User: The target is a bacterial type II toxin-antitoxin system toxin of the RelE/ParE family: MKRVTFHEDADAELIEAARYYEARTPSLGLALLLDIEDAVEQIQANPKAFPLVGTEVRHKLLRRFPYSVMYAIEPDRIRVVAVAHQRRRPSYWLHRLT

The starting nanobody is: EVQLLESGGGEVQPGGSLRLSCAASGFSISDFLLSWYRQAPGKQREWVSTILRNGYTLYAESVKGRFTISRDNAKNTLYLQMSSLRAEDTAVYYCAAARKGRPGDPVNGNGPNVYWGQGTLVTVKP

The predicted pose of the binder on its target:
Amino acid sequence: MKRVTFHEDADAELIEAARYYEARTPSLGLALLLDIEDAVEQIQANPKAFPLVGTEVRHKLLRRFPYSVMYAIEPDRIRVVAVAHQRRRPSYWLHRLT
Amino acid sequence: EVQLLESGGGEVQPGGSLRLSCAASGFSISDFLLSWYRQAPGKQREWVSTILRNGYTLYAESVKGRFTISRDNAKNTLYLQMSSLRAEDTAVYYCAAARKGRPGDPVNGNGPNVYWGQGTLVTVKP
């Protein structure tokens, strides 16, 4: 299975989401991180199973939170380019592909 | 019984280093997402760092570059190496181990398992 890495802005989005939910309810940020981990495991197990957005990026919806893991399959790795809240403008992360 | 036990806290001068340990008993940490949190007096508990099961690490911006999270599955122990400590790092540090429960999972049939340690005090002198 390919390694998974996060673009620095995807890291920031994940951290902010986890911080946001933890402030609302104890351990809710951990639940978000668990959903991220589960999504990443599913992506690693079958990188092409989830729908394309455009030509290079695929997305996996989180089970319990209004976020998608946006990722690209590269020769040596799977790169998460966004942890995108469903209300964000579509394709706002496109510049991260370069 | 399931237990997380933190150790390694203490007093340190600014710029100093400490290594916190979180020893798990009653379960294997290899199946868990592991995190450090901290709570300063009079403040809400704050997330510090997380290590995923696949080894990917995440850090709060306030500690990035100064703290290193690691796990040793053979010793069933989570670590936090802290360096370049500052007065604002003074807090009780807690470890947490979390995994999703699944239907039929013998560890937790009700949903996510989150185990917390009791905390270890880190004091960075003014």

Where do they meet?

Model: The site is mostly helical. The nanobody's CDR2 faces target F6, D11, L14, E37 and E41, while CDR3 lies against target L30, L34 and D35. Residues are numbered sequentially along each chain, not by an antibody scheme. All structures and binding changes here are computed predictions, not observations.

User: Take the best design so far as the template each time. What do Y56V and A98I do together?

Model: In CDR2, Y56 rests against target F6 and hydrogen-bonds to D11; in CDR3, A98 touches target L34. Predicted binding is much weaker. V56 keeps only the F6 contact, while I98 reaches target L30 as well as L34. The lost hydrogen bond is a plausible cause, though either mutation could contribute.

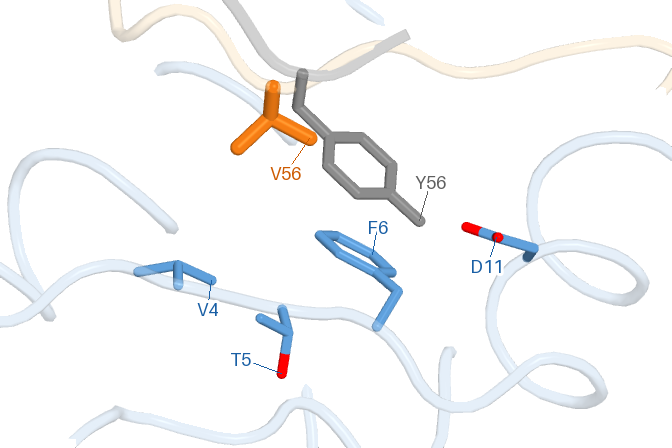
Y56V near target F6 and D11, with the old side chain gray, the new one orange and target residues blue. Throughout, dashed lines are the polar contacts of just the one model drawn; the text follows the consensus of the predictions, so the two can differ.

User: What about R102N with P112W?

Model: Both are in CDR3, where R102 has no lasting contact and P112 grazes target L34. The variant is level with the template in the prediction and is not kept. W112 meets target L28, A31 and L34, and the binder's G111 backbone bonds to target R64, but these extra contacts bring no evident gain.

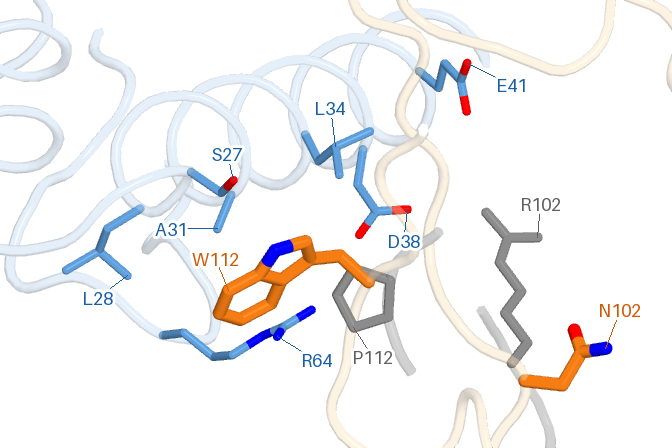
P112W and R102N, with target L28, A31, L34 and R64.

User: And L52N with R99M?

Model: L52 in CDR2 only brushes target E37, as R99 in CDR3 does target L34. This pair underperforms in silico. N52 settles against E37, binder R53 loses its packing there, and M99 stays marginal. Disturbing R53 may be the cost, but the mutations cannot be separated.

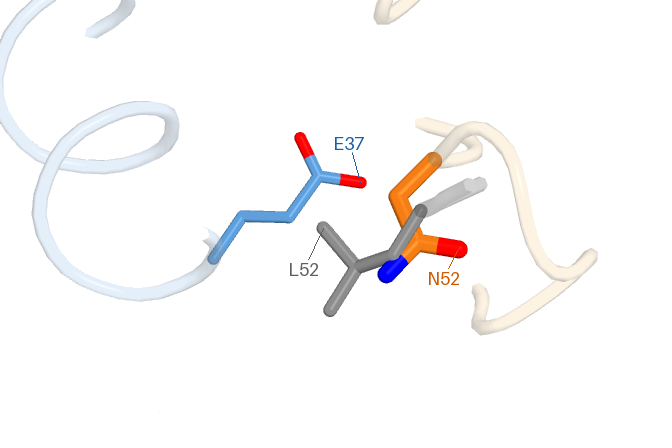
L52N beside target E37.

User: How does P112I fare?

Model: The proline has just that faint contact with target L34. Isoleucine comes out ahead in the prediction and enters the template. It fits against target L30, A31 and L34, while binder N108 and N110 gain hydrogen bonds to target S27, and N110 another to the target's P26 backbone. A branched aliphatic side chain probably suits this nonpolar patch and helps seat the loop.

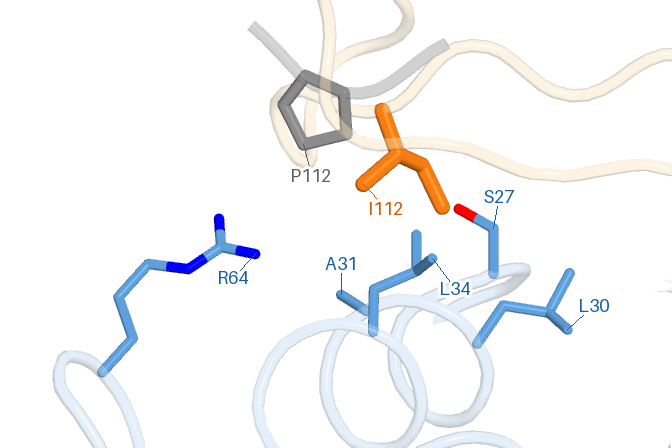
P112I among target S27, L30, A31 and L34.

User: What happens with L33I in the binder?

Model: This CDR1 leucine lies against the target's L33 and L34. Predicted binding is essentially unchanged, so leucine stays. Isoleucine retains only target L34, suggesting that the other contact can be spared.

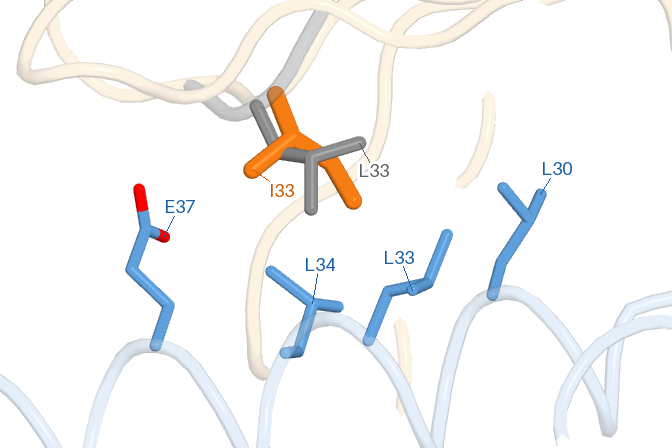
Binder L33I facing target L33 and L34.

User: And L52D?

Model: In the current template, L52 leans on target E37. Aspartate is predicted to be tolerated, with no real gain, and is not adopted. It keeps the contact but brings two negative charges together; a new hydrogen bond from binder N54 to target E41 may compensate.

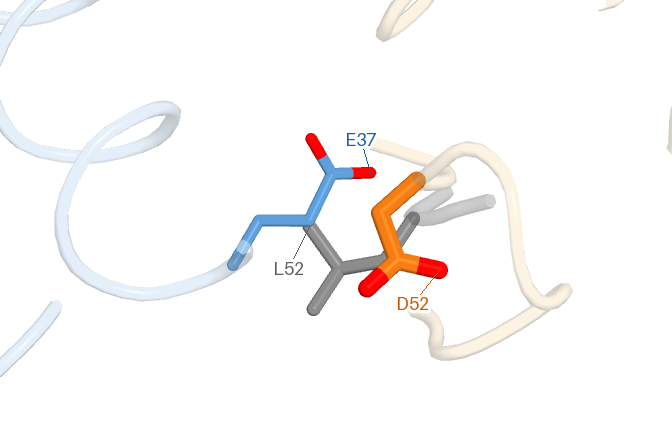
L52D next to target E37.

User: What comes of K100R plus I112P?

Model: K100 in CDR3 touches target L34 and forms salt bridges with D35 and D38, though it sits near the target's positive R63. I112 covers target L30, A31 and L34. The variant is inferior by the score. R100 bridges only to D38, P112 touches only A31, and the loop's bonds to target P26 and S27 vanish. Restoring proline could explain this alone, so arginine's effect is uncertain.

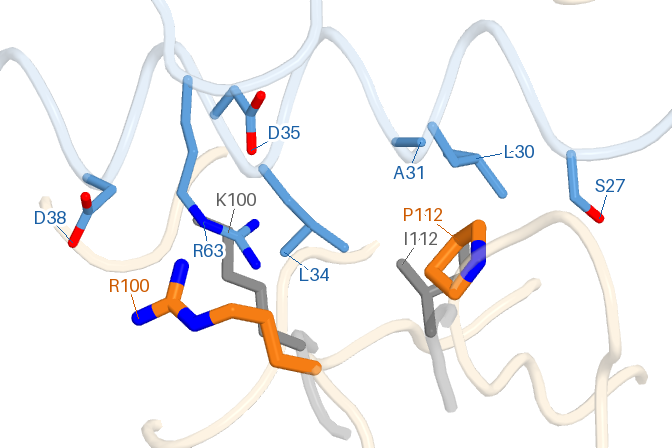
K100R and I112P, with target A31, L34, D35 and D38.

User: How about L52F with R53K?

Model: Both CDR2 residues contact target E37; R53 also makes a backbone hydrogen bond to it and salt bridges to target E37 and E41. Predicted binding is stronger, and both mutations join the template. F52 spans target L33 and E37, while K53 gives up only the E37 salt bridge. The ring's added nonpolar contact may help, but the credit belongs to the pair.

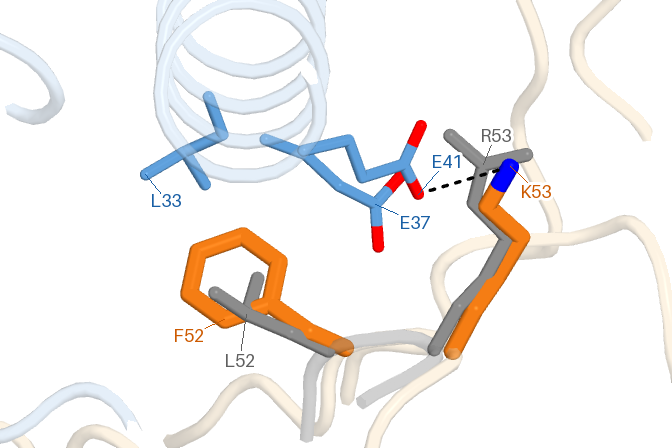
L52F and R53K near target L33, E37 and E41.

User: What does F52R do?

Model: F52 sits against target L33 and E37. Arginine falls far behind in the prediction. It merely skims target F6, L14, I36 and E37 and forms no salt bridge, although binder L58 gains contact with target D11. A long, charged side chain is probably costly when left unpaired in partly nonpolar surroundings.

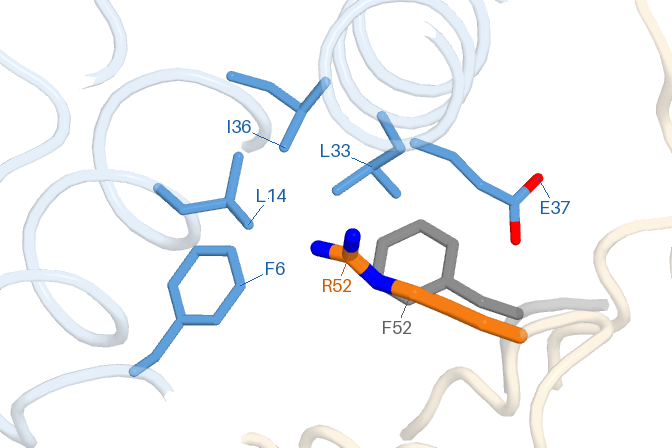
F52R amid target F6, L14, L33, I36 and E37.

User: And Y56L together with I112Y?

Model: Y56 touches target F6 and bonds to D11, while I112 occupies the target's L30, A31 and L34 patch. The combination is predicted to be damaging. L56 loses the D11 bond. Y112 leaves L30, reaches target R64 and bonds to D35, and the loop's bonds to target P26 and S27 disappear. Losses at either position could outweigh the new contacts.

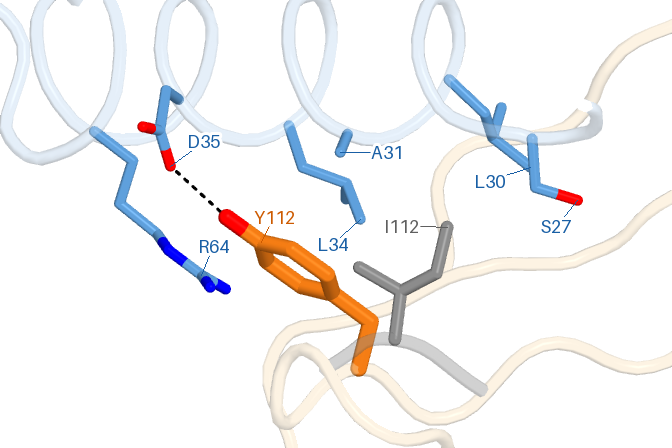
I112Y with target L30, A31, L34, D35 and R64.

User: What about Y56H?

Model: Tyrosine provides a ring against target F6 and a hydrogen bond to D11. Histidine outperforms it in silico and is carried forward. It preserves both interactions, and binder L58 now touches D11 too. The smaller polar ring may let this part of CDR2 sit closer.

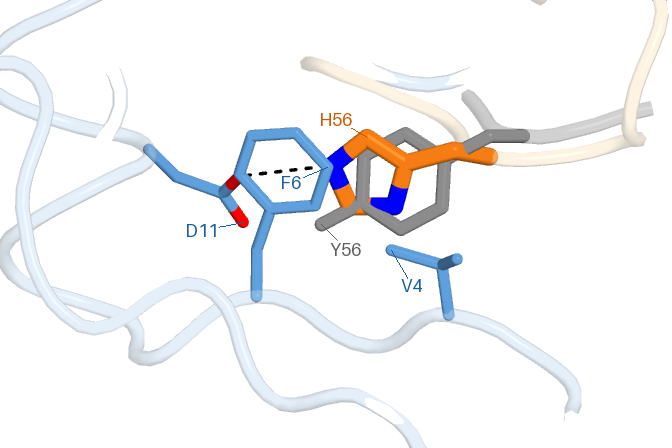
Y56H alongside target V4, F6 and D11.

User: How does H56Y with N110L compare?

Model: H56 engages target F6 and D11. N110 in CDR3 bonds to target S27 and the P26 backbone, touches L28, and makes a backbone bond to R64. Predicted binding is weaker. Y56 keeps histidine's partners, but L110 loses the P26 and S27 bonds, and binder N108 also releases S27. That plausibly hurts, though tyrosine is already the less favored residue at 56.

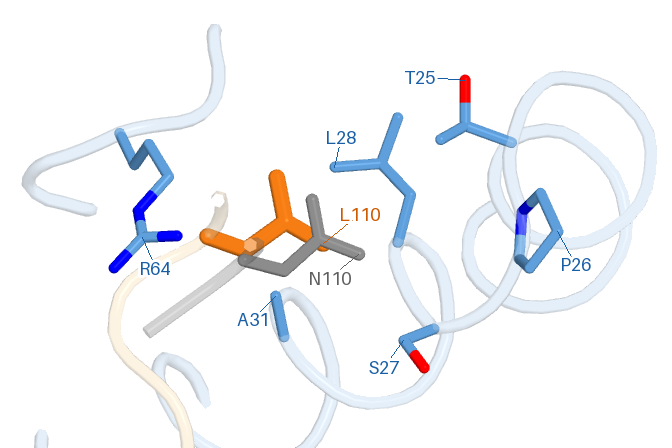
N110L beside target P26, S27, L28 and R64.

User: And binder L33V with F52E?

Model: Both original residues touch target L33, with the leucine also meeting target L34 and the phenylalanine target E37. The variant comes out behind in the prediction. Neither replacement reaches target L33, and E52 places its charge near E37, although binder K53 gains a salt bridge there. Since aspartate at 52 is tolerated in an earlier template, lost packing may matter more than repulsion.

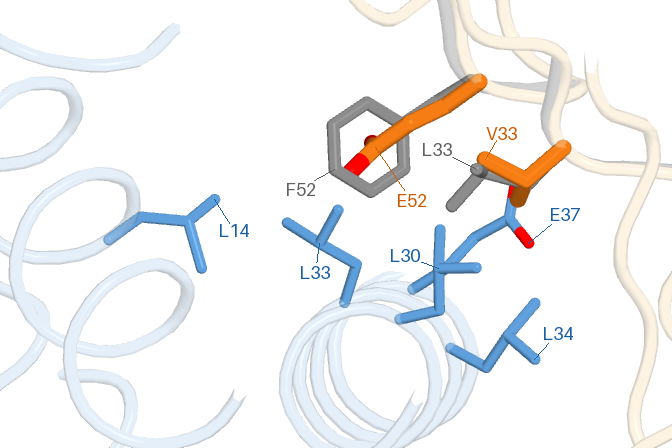
Binder F52E and L33V, with target L33, L34 and E37.

User: What is the effect of L58H?

Model: L58 in CDR2 nestles against target D11, L14 and I15. Histidine is predicted to be severely damaging. It touches target F6 and L14 and bonds to D11, but drops I15, while binder H56 loses both F6 and D11. The new histidine seems to compete with its neighbor while weakening a hydrophobic anchor.

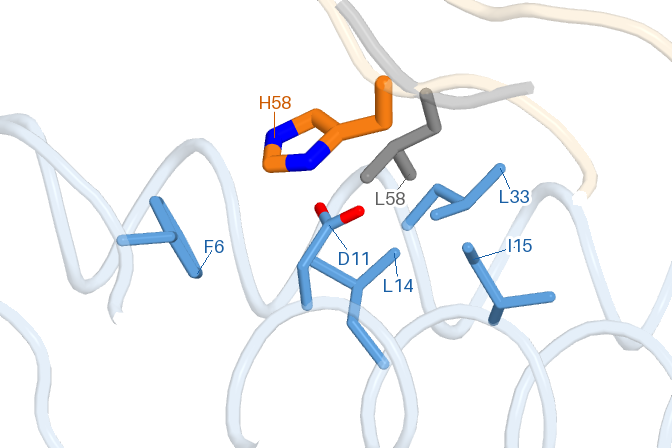
L58H among target F6, D11, L14 and I15.

User: And H56F?

Model: H56 pairs contact with target F6 and a hydrogen bond to target D11. Phenylalanine is inferior by the score. Its ring still meets F6 but cannot make that bond, and binder L58 also slips off D11. The position appears to need more than an aromatic ring.

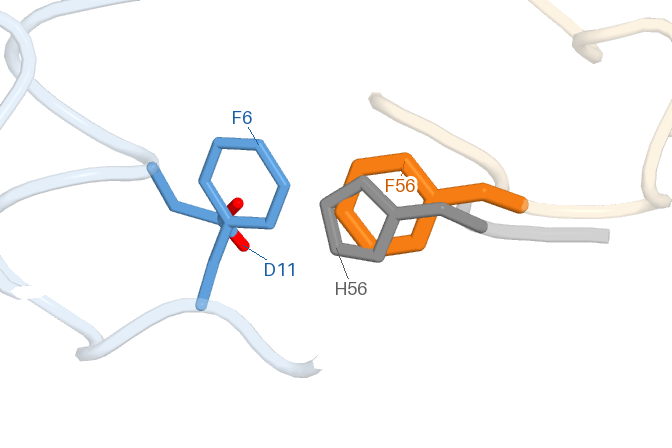
H56F near target F6 and D11.

User: How does F52N do?

Model: The phenylalanine lies across target L33 and E37. Predicted binding is about the same, and the template keeps F52. N52 contacts only E37 and binder I112 loses target L30, but binder N54 gains a bond to target E41. Polar bonding may offset the lost packing, so a ring looks optional here.

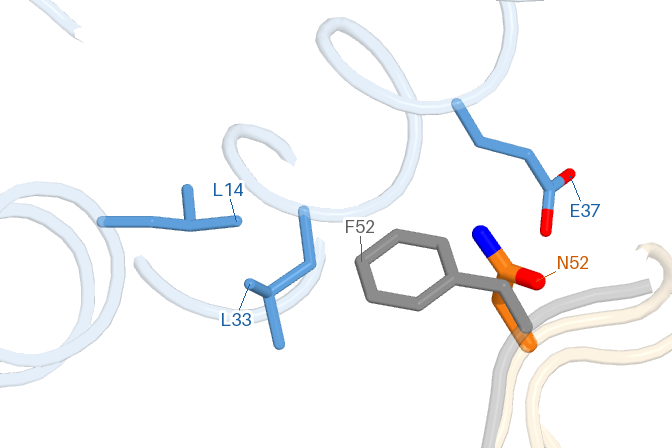
F52N with target L14, L33 and E37.

User: What about F52S with V114Q?

Model: F52 contacts target L33 and E37, and V114 in CDR3 rests on target L30. This variant underperforms badly in silico. S52 bonds to E37, Q114 has no stable partner, and the nanobody shifts on the target: framework W47 moves from target I15 to E22 and L30, and binder L58 leaves target D11 and L14. Because 52 tolerates asparagine, losing the valine is a reasonable suspect, though no variant isolates it.

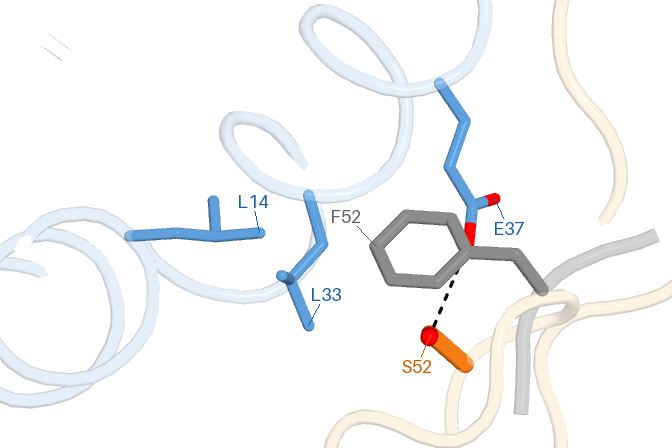
F52S facing target L14, L33 and E37.

User: And Y59W?

Model: Y59 in CDR2 makes only glancing contact with target I15. The prediction shows no appreciable change, so tyrosine stays. Tryptophan is just as peripheral, which probably explains the indifference.

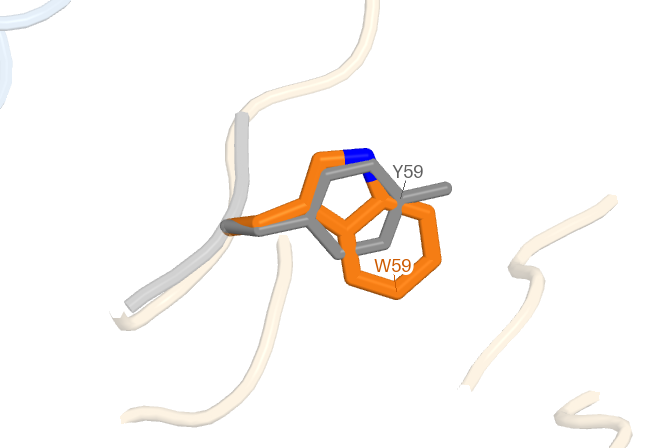
Y59W, with no target residue close enough to be drawn.

User: Which design is best overall?

Model: The template carrying L52F, R53K, Y56H and P112I: EVQLLESGGGEVQPGGSLRLSCAASGFSISDFLLSWYRQAPGKQREWVSTIFKNGHTLYAESVKGRFTISRDNAKNTLYLQMSSLRAEDTAVYYCAAARKGRPGDPVNGNGINVYWGQGTLVTVKP

Its predicted binding is much stronger than the starting design's, and its interface is modelled with confidence.

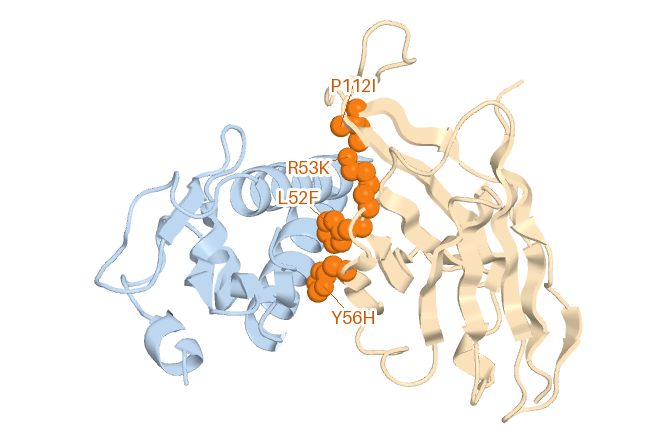
The final complex, with the target pale blue, the binder pale orange and side chains that differ from the start as orange spheres.

User: What does this target want from a binder?

Model: The predictions favor aliphatic contacts on the helices, bordered by specific polar bonds. In CDR3, that means isoleucine at 112 and valine at 114 against the target's L30, A31 and L34 patch. Around them, binder N108 and N110 bond to the target loop at P26 and S27, and K100 pairs with target D35 and D38.

In CDR2, they favor leucine at 58 against target L14 and I15, and a hydrogen-bonding ring at 56, preferably histidine, for target F6 and D11. F52 with K53 suits the surface around target E37 and E41, although asparagine does about as well at 52.

They argue against arginine at 52, histidine at 58, proline at 112 and purely nonpolar residues at 56. Glutamine at 114 is also suspect, on the evidence of a paired mutation only. Large aromatics at 112 reach new target residues, yet neither variant carrying one improves predicted binding.